User: The target is a CoA-binding domain-containing protein from Bacteroidota, possibly just one domain of it.

Target sequence: MSDKKKTVVLGASPNPDRYSFLAVNKLTAHGHPVVAIGKKAAQIGNIPISTDHPSQEDVDTVTLYMNPGNQKEYYDYIMNLHPKRIIFNPGTENDELAKMAGEKGIDTLEACTLVLLSTGQY

Starting nanobody: EVQLVESGGGLVQPGGSLRLSCAASGYTVSSYFMGWYRQAPGKGREFVAAIYRNGSTEYADSVKGRFTISRDNSKNTVYLQMNSLRAEDTAVYYCAAMNFGDDGYAYWGQGTQVTVSS

In silico complex, binder last:
Amino acid sequence: MSDKKKTVVLGASPNPDRYSFLAVNKLTAHGHPVVAIGKKAAQIGNIPISTDHPSQEDVDTVTLYMNPGNQKEYYDYIMNLHPKRIIFNPGTENDELAKMAGEKGIDTLEACTLVLLSTGQY
Amino acid sequence: EVQLVESGGGLVQPGGSLRLSCAASGYTVSSYFMGWYRQAPGKGREFVAAIYRNGSTEYADSVKGRFTISRDNSKNTVYLQMNSLRAEDTAVYYCAAMNFGDDGYAYWGQGTQVTVSS
Repeated sequence: MSDKKKTVVLGASPNPDRYSFLAVNKLTAHGHPVVAIGKKAAQIGNIPISTDHPSQEDVDTVTLYMNPGNQKEYYDYIMNLHPKRIIFNPGTENDELAKMAGEKGIDTLEACTLVLLSTGQY
Repeated sequence: EVQLVESGGGLVQPGGSLRLSCAASGYTVSSYFMGWYRQAPGKGREFVAAIYRNGSTEYADSVKGRFTISRDNSKNTVYLQMNSLRAEDTAVYYCAAMNFGDDGYAYWGQGTQVTVSS
């Protein structure tokens, strides 16, 4: 039985040249439920990009596609989602957020989501 | 002005070994993500190996146990040790430095040809 991991993609972009666009598509292709959140309301296939902070239940993973400075406005949102893990894609590493997550029992991982998906390690 | 220069490719027999090097400038290999990708003729570019800023590594299943990614911070260089080479490893191998933030980017080297043939 395949383990499906509900994933919130923070920093989603409708630009197909962006890695967050590829990540939403690849997560969806692997059968993971995806919530995409970004700065521009749009669509990635059938997945809408929300510009608000919609509440979500049973979030397994938050994967970050935004610089550490831009993560600050999402700290409370991420903590309220209480995911099992946060993935810091390369270039998004944030020691402050990782420390906050650890204090709340949220696992953190510095890894590339696209690589994890392609290697079966997601 | 990131620059990545691959070297170490060549012609090798099945079962042989090669060590690829990727010399980086304008980019500190120990601070960010470094990866190796490859592209065989008529195919898309595929992931081979990565090393993260914390030193952990990932490998494609097709190369696990045969290939090892490493880095030498004093030379600002990433390596791919390729052992037990097979015909299906024939490809152009690309070094990549990637950032996945808001203005995410990828820098690619020019590639180095690896040909595994008897």

Where do they meet?

Reply: All structures and binding outcomes here are computational predictions, not measurements. Numbering runs sequentially along each chain, without an antibody scheme.

In the binder's CDR3, Phe100 sits among target Tyr19, Tyr65, Asn89, Pro90 and Cys112, while Asp102 hydrogen-bonds to target Arg18, Asn67 and Asn70. In CDR2, Tyr52 lies against target Pro90, Ala111 and Cys112, and Arg53 forms salt bridges with target Asp95 and Glu110. Binder Phe33, Phe47 and Glu58 gather around Val115 on a target helix.

User: What happens with N99S and F100N?

Reply: This design is predicted to bind more weakly than the start, which remains the incumbent, or running best. Binder Ser99 is peripheral, as Asn99 is, but Asn100 trades the phenylalanine's broad contacts for target Gly91 alone, and the pose shifts. A small polar side chain probably cannot fill that largely hydrophobic pocket.

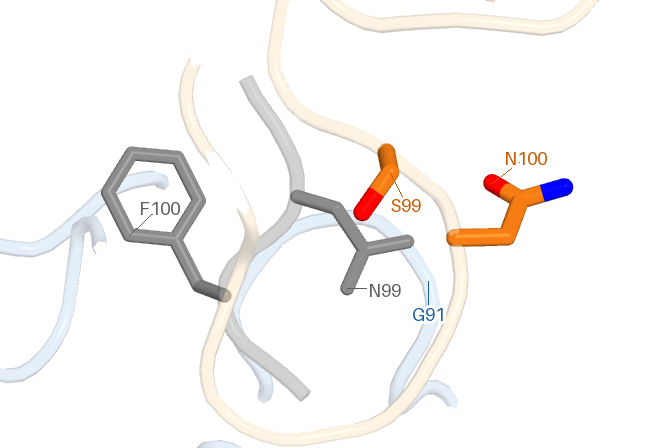
F100N and N99S near target Gly91, with the old binder laid onto the new pose, old side chains gray, new ones orange and target residues blue. Here and below, any dashes link polar atoms that lie close in one sampled model; the text counts only contacts that most of the models share.

User: And Y52M with R53H?

Reply: It is predicted to bind far more weakly. The binder cannot be placed reliably, so its new contacts are unknown. Methionine lacks tyrosine's hydroxyl, and histidine is shorter than arginine and mostly neutral, which may cost CDR2 its hydrogen bond to the target's Cys112 backbone and its salt bridges.

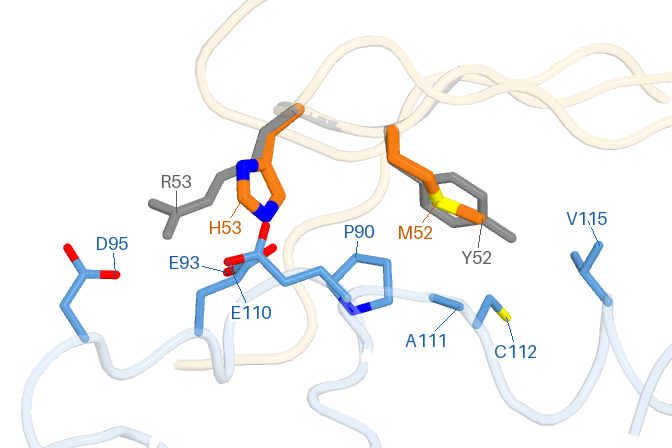
Y52M and R53H laid onto the earlier pose, near target Pro90, Asp95, Glu110 and Cys112.

User: What about M98I and D102R in CDR3?

Reply: The prediction is that it binds more weakly. Binder Ile98 meets target Tyr19 more fully than methionine does, but Arg102 finds no lasting partner, giving up the aspartate's hydrogen bonds. A long, positive side chain plausibly fits poorly beside target Arg18.

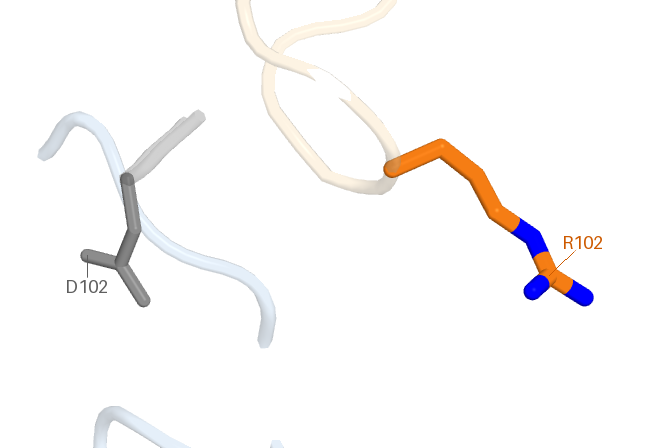
D102R, with the old binder laid onto the new pose and no target residue close enough to draw.

User: How do R53Y and N54H fare?

Reply: This design is predicted to bind more weakly. Binder His54 adds packing and a hydrogen bond at target Glu110, which the asparagine only grazes. Binder Tyr53 also hydrogen-bonds to Glu110, but the salt bridges are gone. Neutral contacts seem a poor replacement for them at this acidic patch.

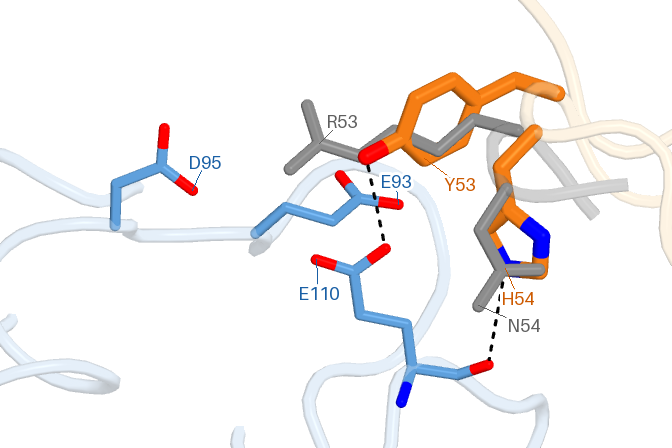
R53Y and N54H beside target Glu93, Asp95 and Glu110.

User: What do M98L and A106D do?

Reply: The design is predicted to bind more tightly and becomes the incumbent. In CDR3, Leu98 stays as marginal as the methionine, whereas Asp106 rests against target Tyr19 and hydrogen-bonds to it, where alanine hardly reaches. Binder Asp103 also gains a bond to target Asn67 as Asp102 loses some contact there. The polar partner for Tyr19 is a plausible cause, though neither substitution is tested alone.

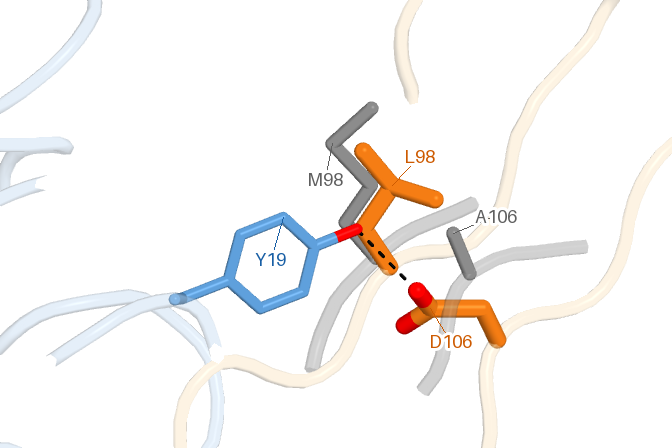
A106D and M98L beside target Tyr19.

User: From there, Y52H and L98I?

Reply: It is predicted to bind more weakly than the new incumbent. Binder His52 still touches target Pro90 and Ala111 but loses Cys112 and its backbone hydrogen bond, probably through shorter reach. Binder Ile98 again adds contact with target Tyr19, without rescuing the design.

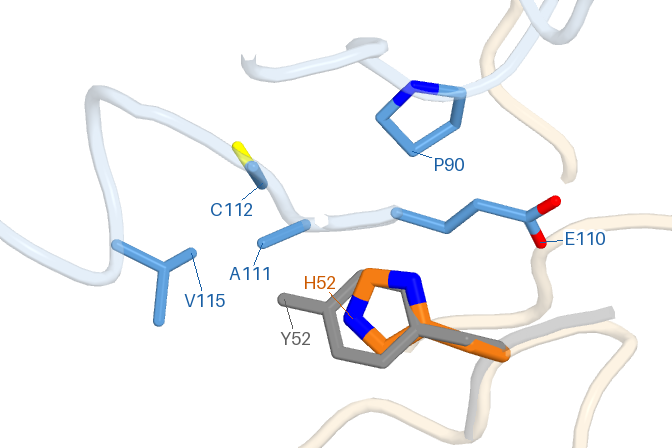
Y52H near target Pro90, Ala111 and Cys112.

User: What about N99G with G101S?

Reply: This one is predicted to bind far more weakly, with no dependable placement to explain why. In the incumbent, Asn99 only brushes the target and the Gly101 backbone bonds to target Arg18. Moving a flexible glycine may alter how CDR3 turns around Phe100.

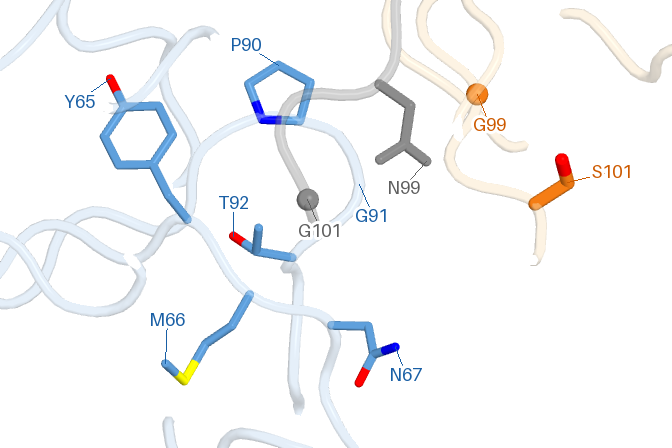
G101S and N99G laid onto the earlier pose, near target Tyr65, Met66, Asn67 and Pro90.

User: And Y59L with D102E?

Reply: Predicted binding is about the same, so the incumbent stays. CDR2 position 59 only skims target Thr119 with either residue. Binder Glu102 keeps the negative charge and most of the aspartate's contacts, including those with target Arg18, Met66 and Asn70, which may explain the tolerance.

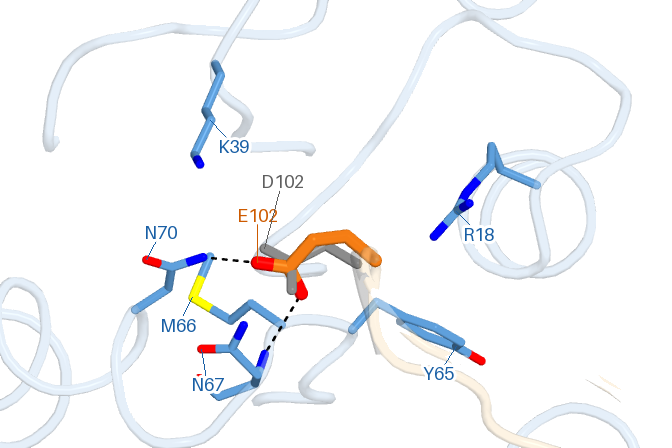
D102E among target Arg18, Met66, Asn67 and Asn70.

User: What comes of F100M and G101A?

Reply: The result is predicted to bind more tightly, and both substitutions carry forward. Binder Met100 retains the pocket contacts, apart from target Asn89, and keeps the backbone hydrogen bond to Pro90. Binder Ala101 preserves glycine's bond to target Arg18 and adds packing against Met66 and Asn67. A flexible hydrophobic chain beside an extra methyl group may fit this surface more closely.

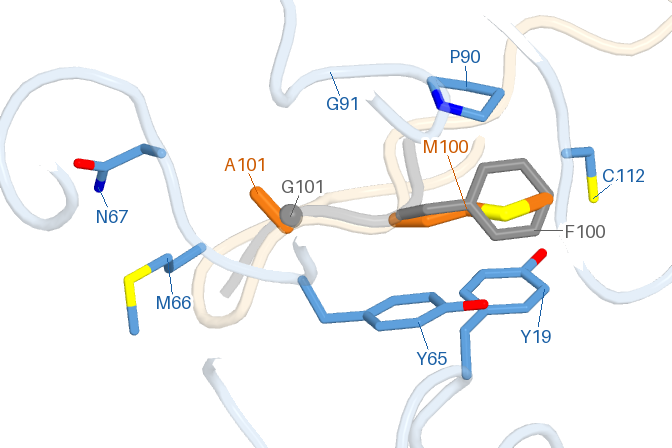
F100M and G101A among target Tyr19, Tyr65, Met66, Asn67 and Pro90.

User: How about F33W and Y52L?

Reply: That design is predicted to bind more weakly. In CDR1, the larger Trp33 merely keeps the contact with target Pro90. Binder Leu52 touches target Glu110 but loses Ala111 and Cys112, and its side chain cannot hydrogen-bond, which may contribute to the result.

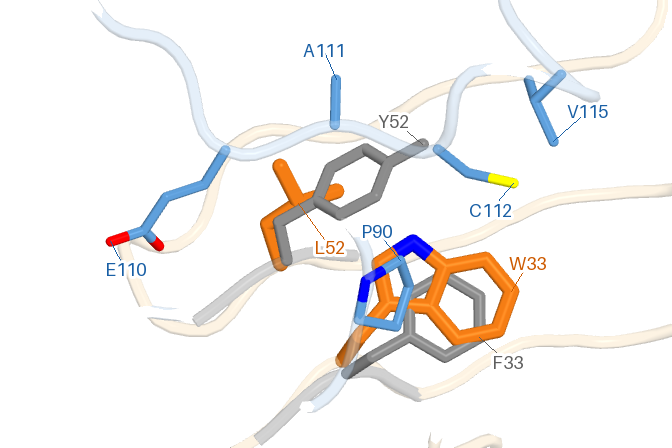
Y52L and F33W near target Pro90, Glu110, Ala111 and Cys112.

User: And M100V with A101Y?

Reply: It is predicted to bind far more weakly. Binder Val100 no longer reaches target Cys112, while Tyr101 spreads onto target Gly91 and Thr92 and loses its backbone bond to Arg18. Binder Asp102 gains a salt bridge to that arginine but leaves target Tyr65 and Met66. A short branched residue beside a bulky ring may unseat the loop.

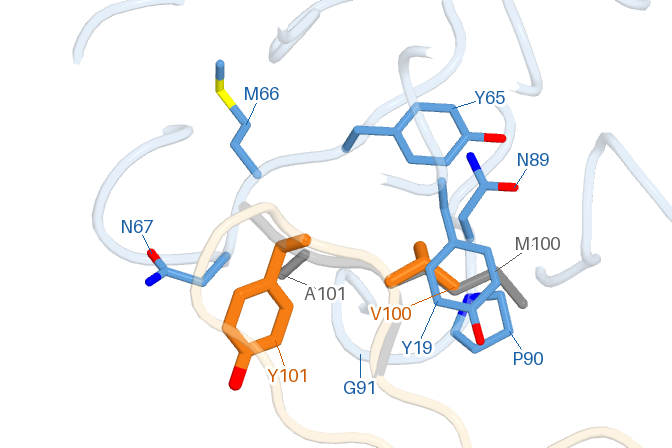
M100V and A101Y among target Tyr19, Tyr65, Met66, Pro90 and Gly91.

User: What do R53K and M100F give?

Reply: They give a design predicted to bind more weakly. Binder Lys53 is still positive, yet loses the salt bridges and only grazes target Glu93, suggesting that arginine's reach and forked tip matter. Binder Phe100 regains target Asn89, while neighboring Ala101 loses target Met66.

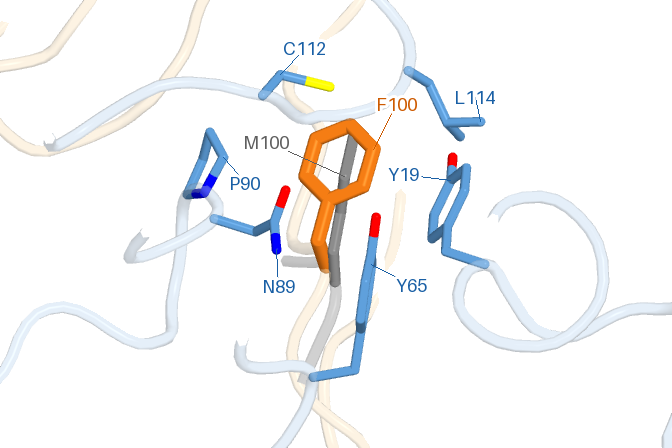
M100F among target Tyr19, Tyr65, Asn89, Pro90 and Cys112.

User: How does L98I with D102T turn out?

Reply: The design is predicted to bind more weakly. Binder Ile98 presses on target Tyr19, which leucine hardly meets. Binder Thr102 finds new hydrogen bonds, including to target Gly11 and Ser20, but gives up Met66, Asn67, Asn70 and the salt bridge that the incumbent's aspartate makes with target Lys39. With lysine and arginine nearby, this part of the target probably prefers an acidic partner.

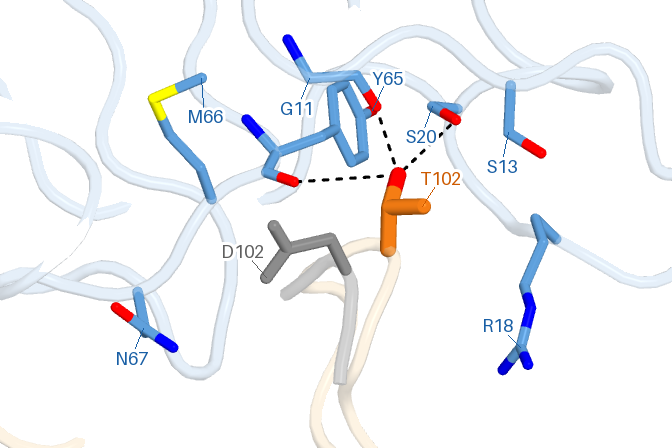
D102T among target Gly11, Arg18, Ser20, Tyr65, Met66 and Asn67.

User: What if M100F comes with N99G?

Reply: Again, it is predicted to bind more weakly. Binder position 99 stays peripheral and Phe100 adds target Asn89, but Ala101 loses its bond to target Arg18, and binder Asp106 its packing against target Tyr19. The repeat hints that methionine suits this loop better than phenylalanine, though glycine could also loosen it.

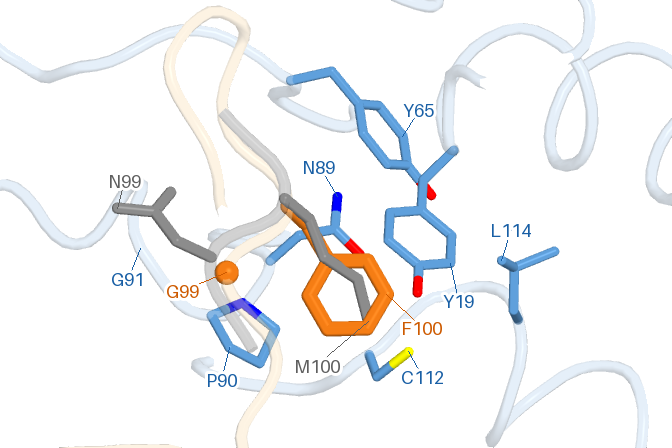
M100F and N99G near target Tyr19, Tyr65, Asn89, Pro90 and Gly91.

User: And Y52K with D103Y?

Reply: This pair is predicted to bind far more weakly. Binder Lys52 keeps only target Ala111, losing Glu110 and the hydrogen bond to Cys112. In CDR3, Tyr103 drops the aspartate's bond to target Asn67 and just brushes Arg18, while binder Ala101 and Asp102 lose their backbone bonds to that arginine. Disturbing both loops at once may account for the size of the drop.

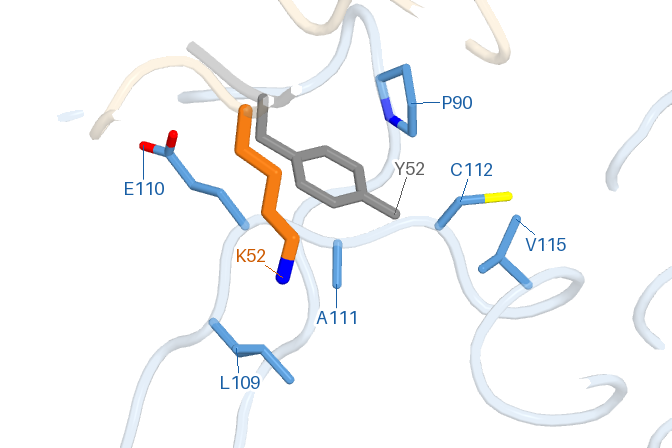
Y52K near target Pro90, Glu110, Ala111 and Cys112.

User: What happens with Y32N and E58H?

Reply: The design is predicted to bind more tightly and takes over as the incumbent. CDR1 position 32 has no stable target contact before or after. In CDR2, His58 gives up the glutamate's hydrogen bond to target Gln121 but lies against Leu116 as well as Val115. A mostly neutral ring plausibly suits this hydrophobic helix face better than a charged carboxylate, although an indirect effect of binder Asn32 cannot be excluded.

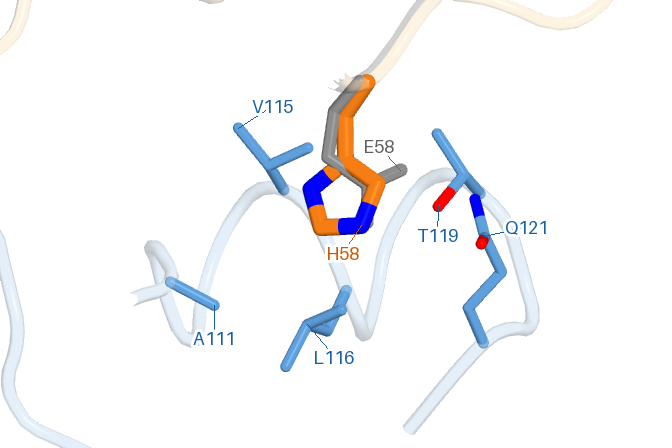
E58H beside target Val115, Leu116, Thr119 and Gln121.

User: How about Y59F and D106N?

Reply: It is predicted to bind about as tightly as the incumbent, which stays. Binder Phe59 remains at the fringe, near target Thr119 and Gln121. Binder Asn106 keeps both the packing and the hydrogen bond with target Tyr19, suggesting that this contact does not need a negative charge.

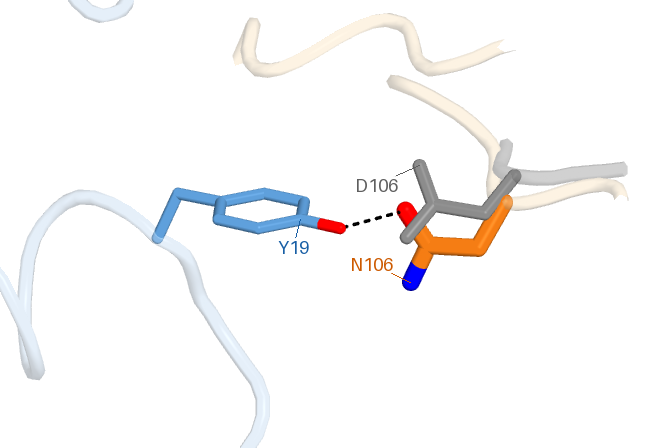
D106N beside target Tyr19.

User: Which design is best overall?

Reply: It is the incumbent carrying Y32N, E58H, M98L, F100M, G101A and A106D. It is predicted to bind far more tightly than the start, and its interface is modelled with confidence.

Final nanobody: EVQLVESGGGLVQPGGSLRLSCAASGYTVSSNFMGWYRQAPGKGREFVAAIYRNGSTHYADSVKGRFTISRDNSKNTVYLQMNSLRAEDTAVYYCAALNMADDGYDYWGQGTQVTVSS

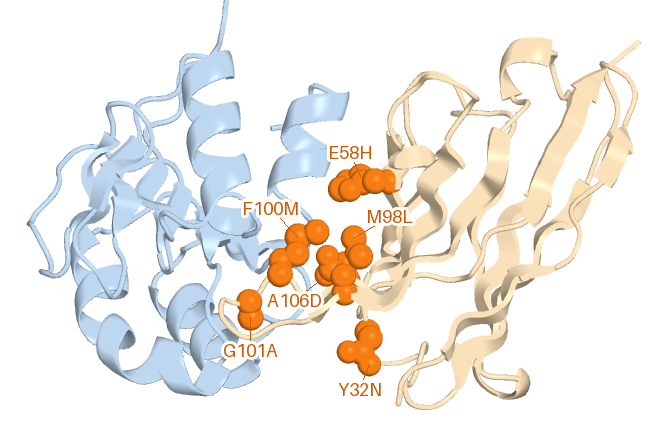
The whole final complex, with the target pale blue, the binder pale orange and side chains that differ from the start as orange spheres.

User: So what does this target want from a binder?

Reply: In CDR3, the predictions favor a sizeable hydrophobic residue at 100, preferably methionine, for the pocket formed by target Tyr19, Tyr65, Pro90 and Cys112. Beside it they favor a small alanine at 101, aspartate or glutamate at 102, and aspartate at 103 facing target Asn67. At 106, either aspartate or asparagine supplies a hydrogen bond to target Tyr19.

In CDR2, they favor tyrosine at 52 to reach the target's Cys112 backbone, arginine at 53 to bridge target Asp95 and Glu110, and histidine at 58 against target Val115 and Leu116. Binder position 59 appears tolerant.

They disfavor replacing binder Tyr52 or Arg53, even with lysine, putting a short side chain at 100 or a bulky one at 101, and removing the acid at 102. Extra packing from isoleucine at 98 never accompanies a gain. Because the substitutions come in pairs, each single-position preference remains an inference.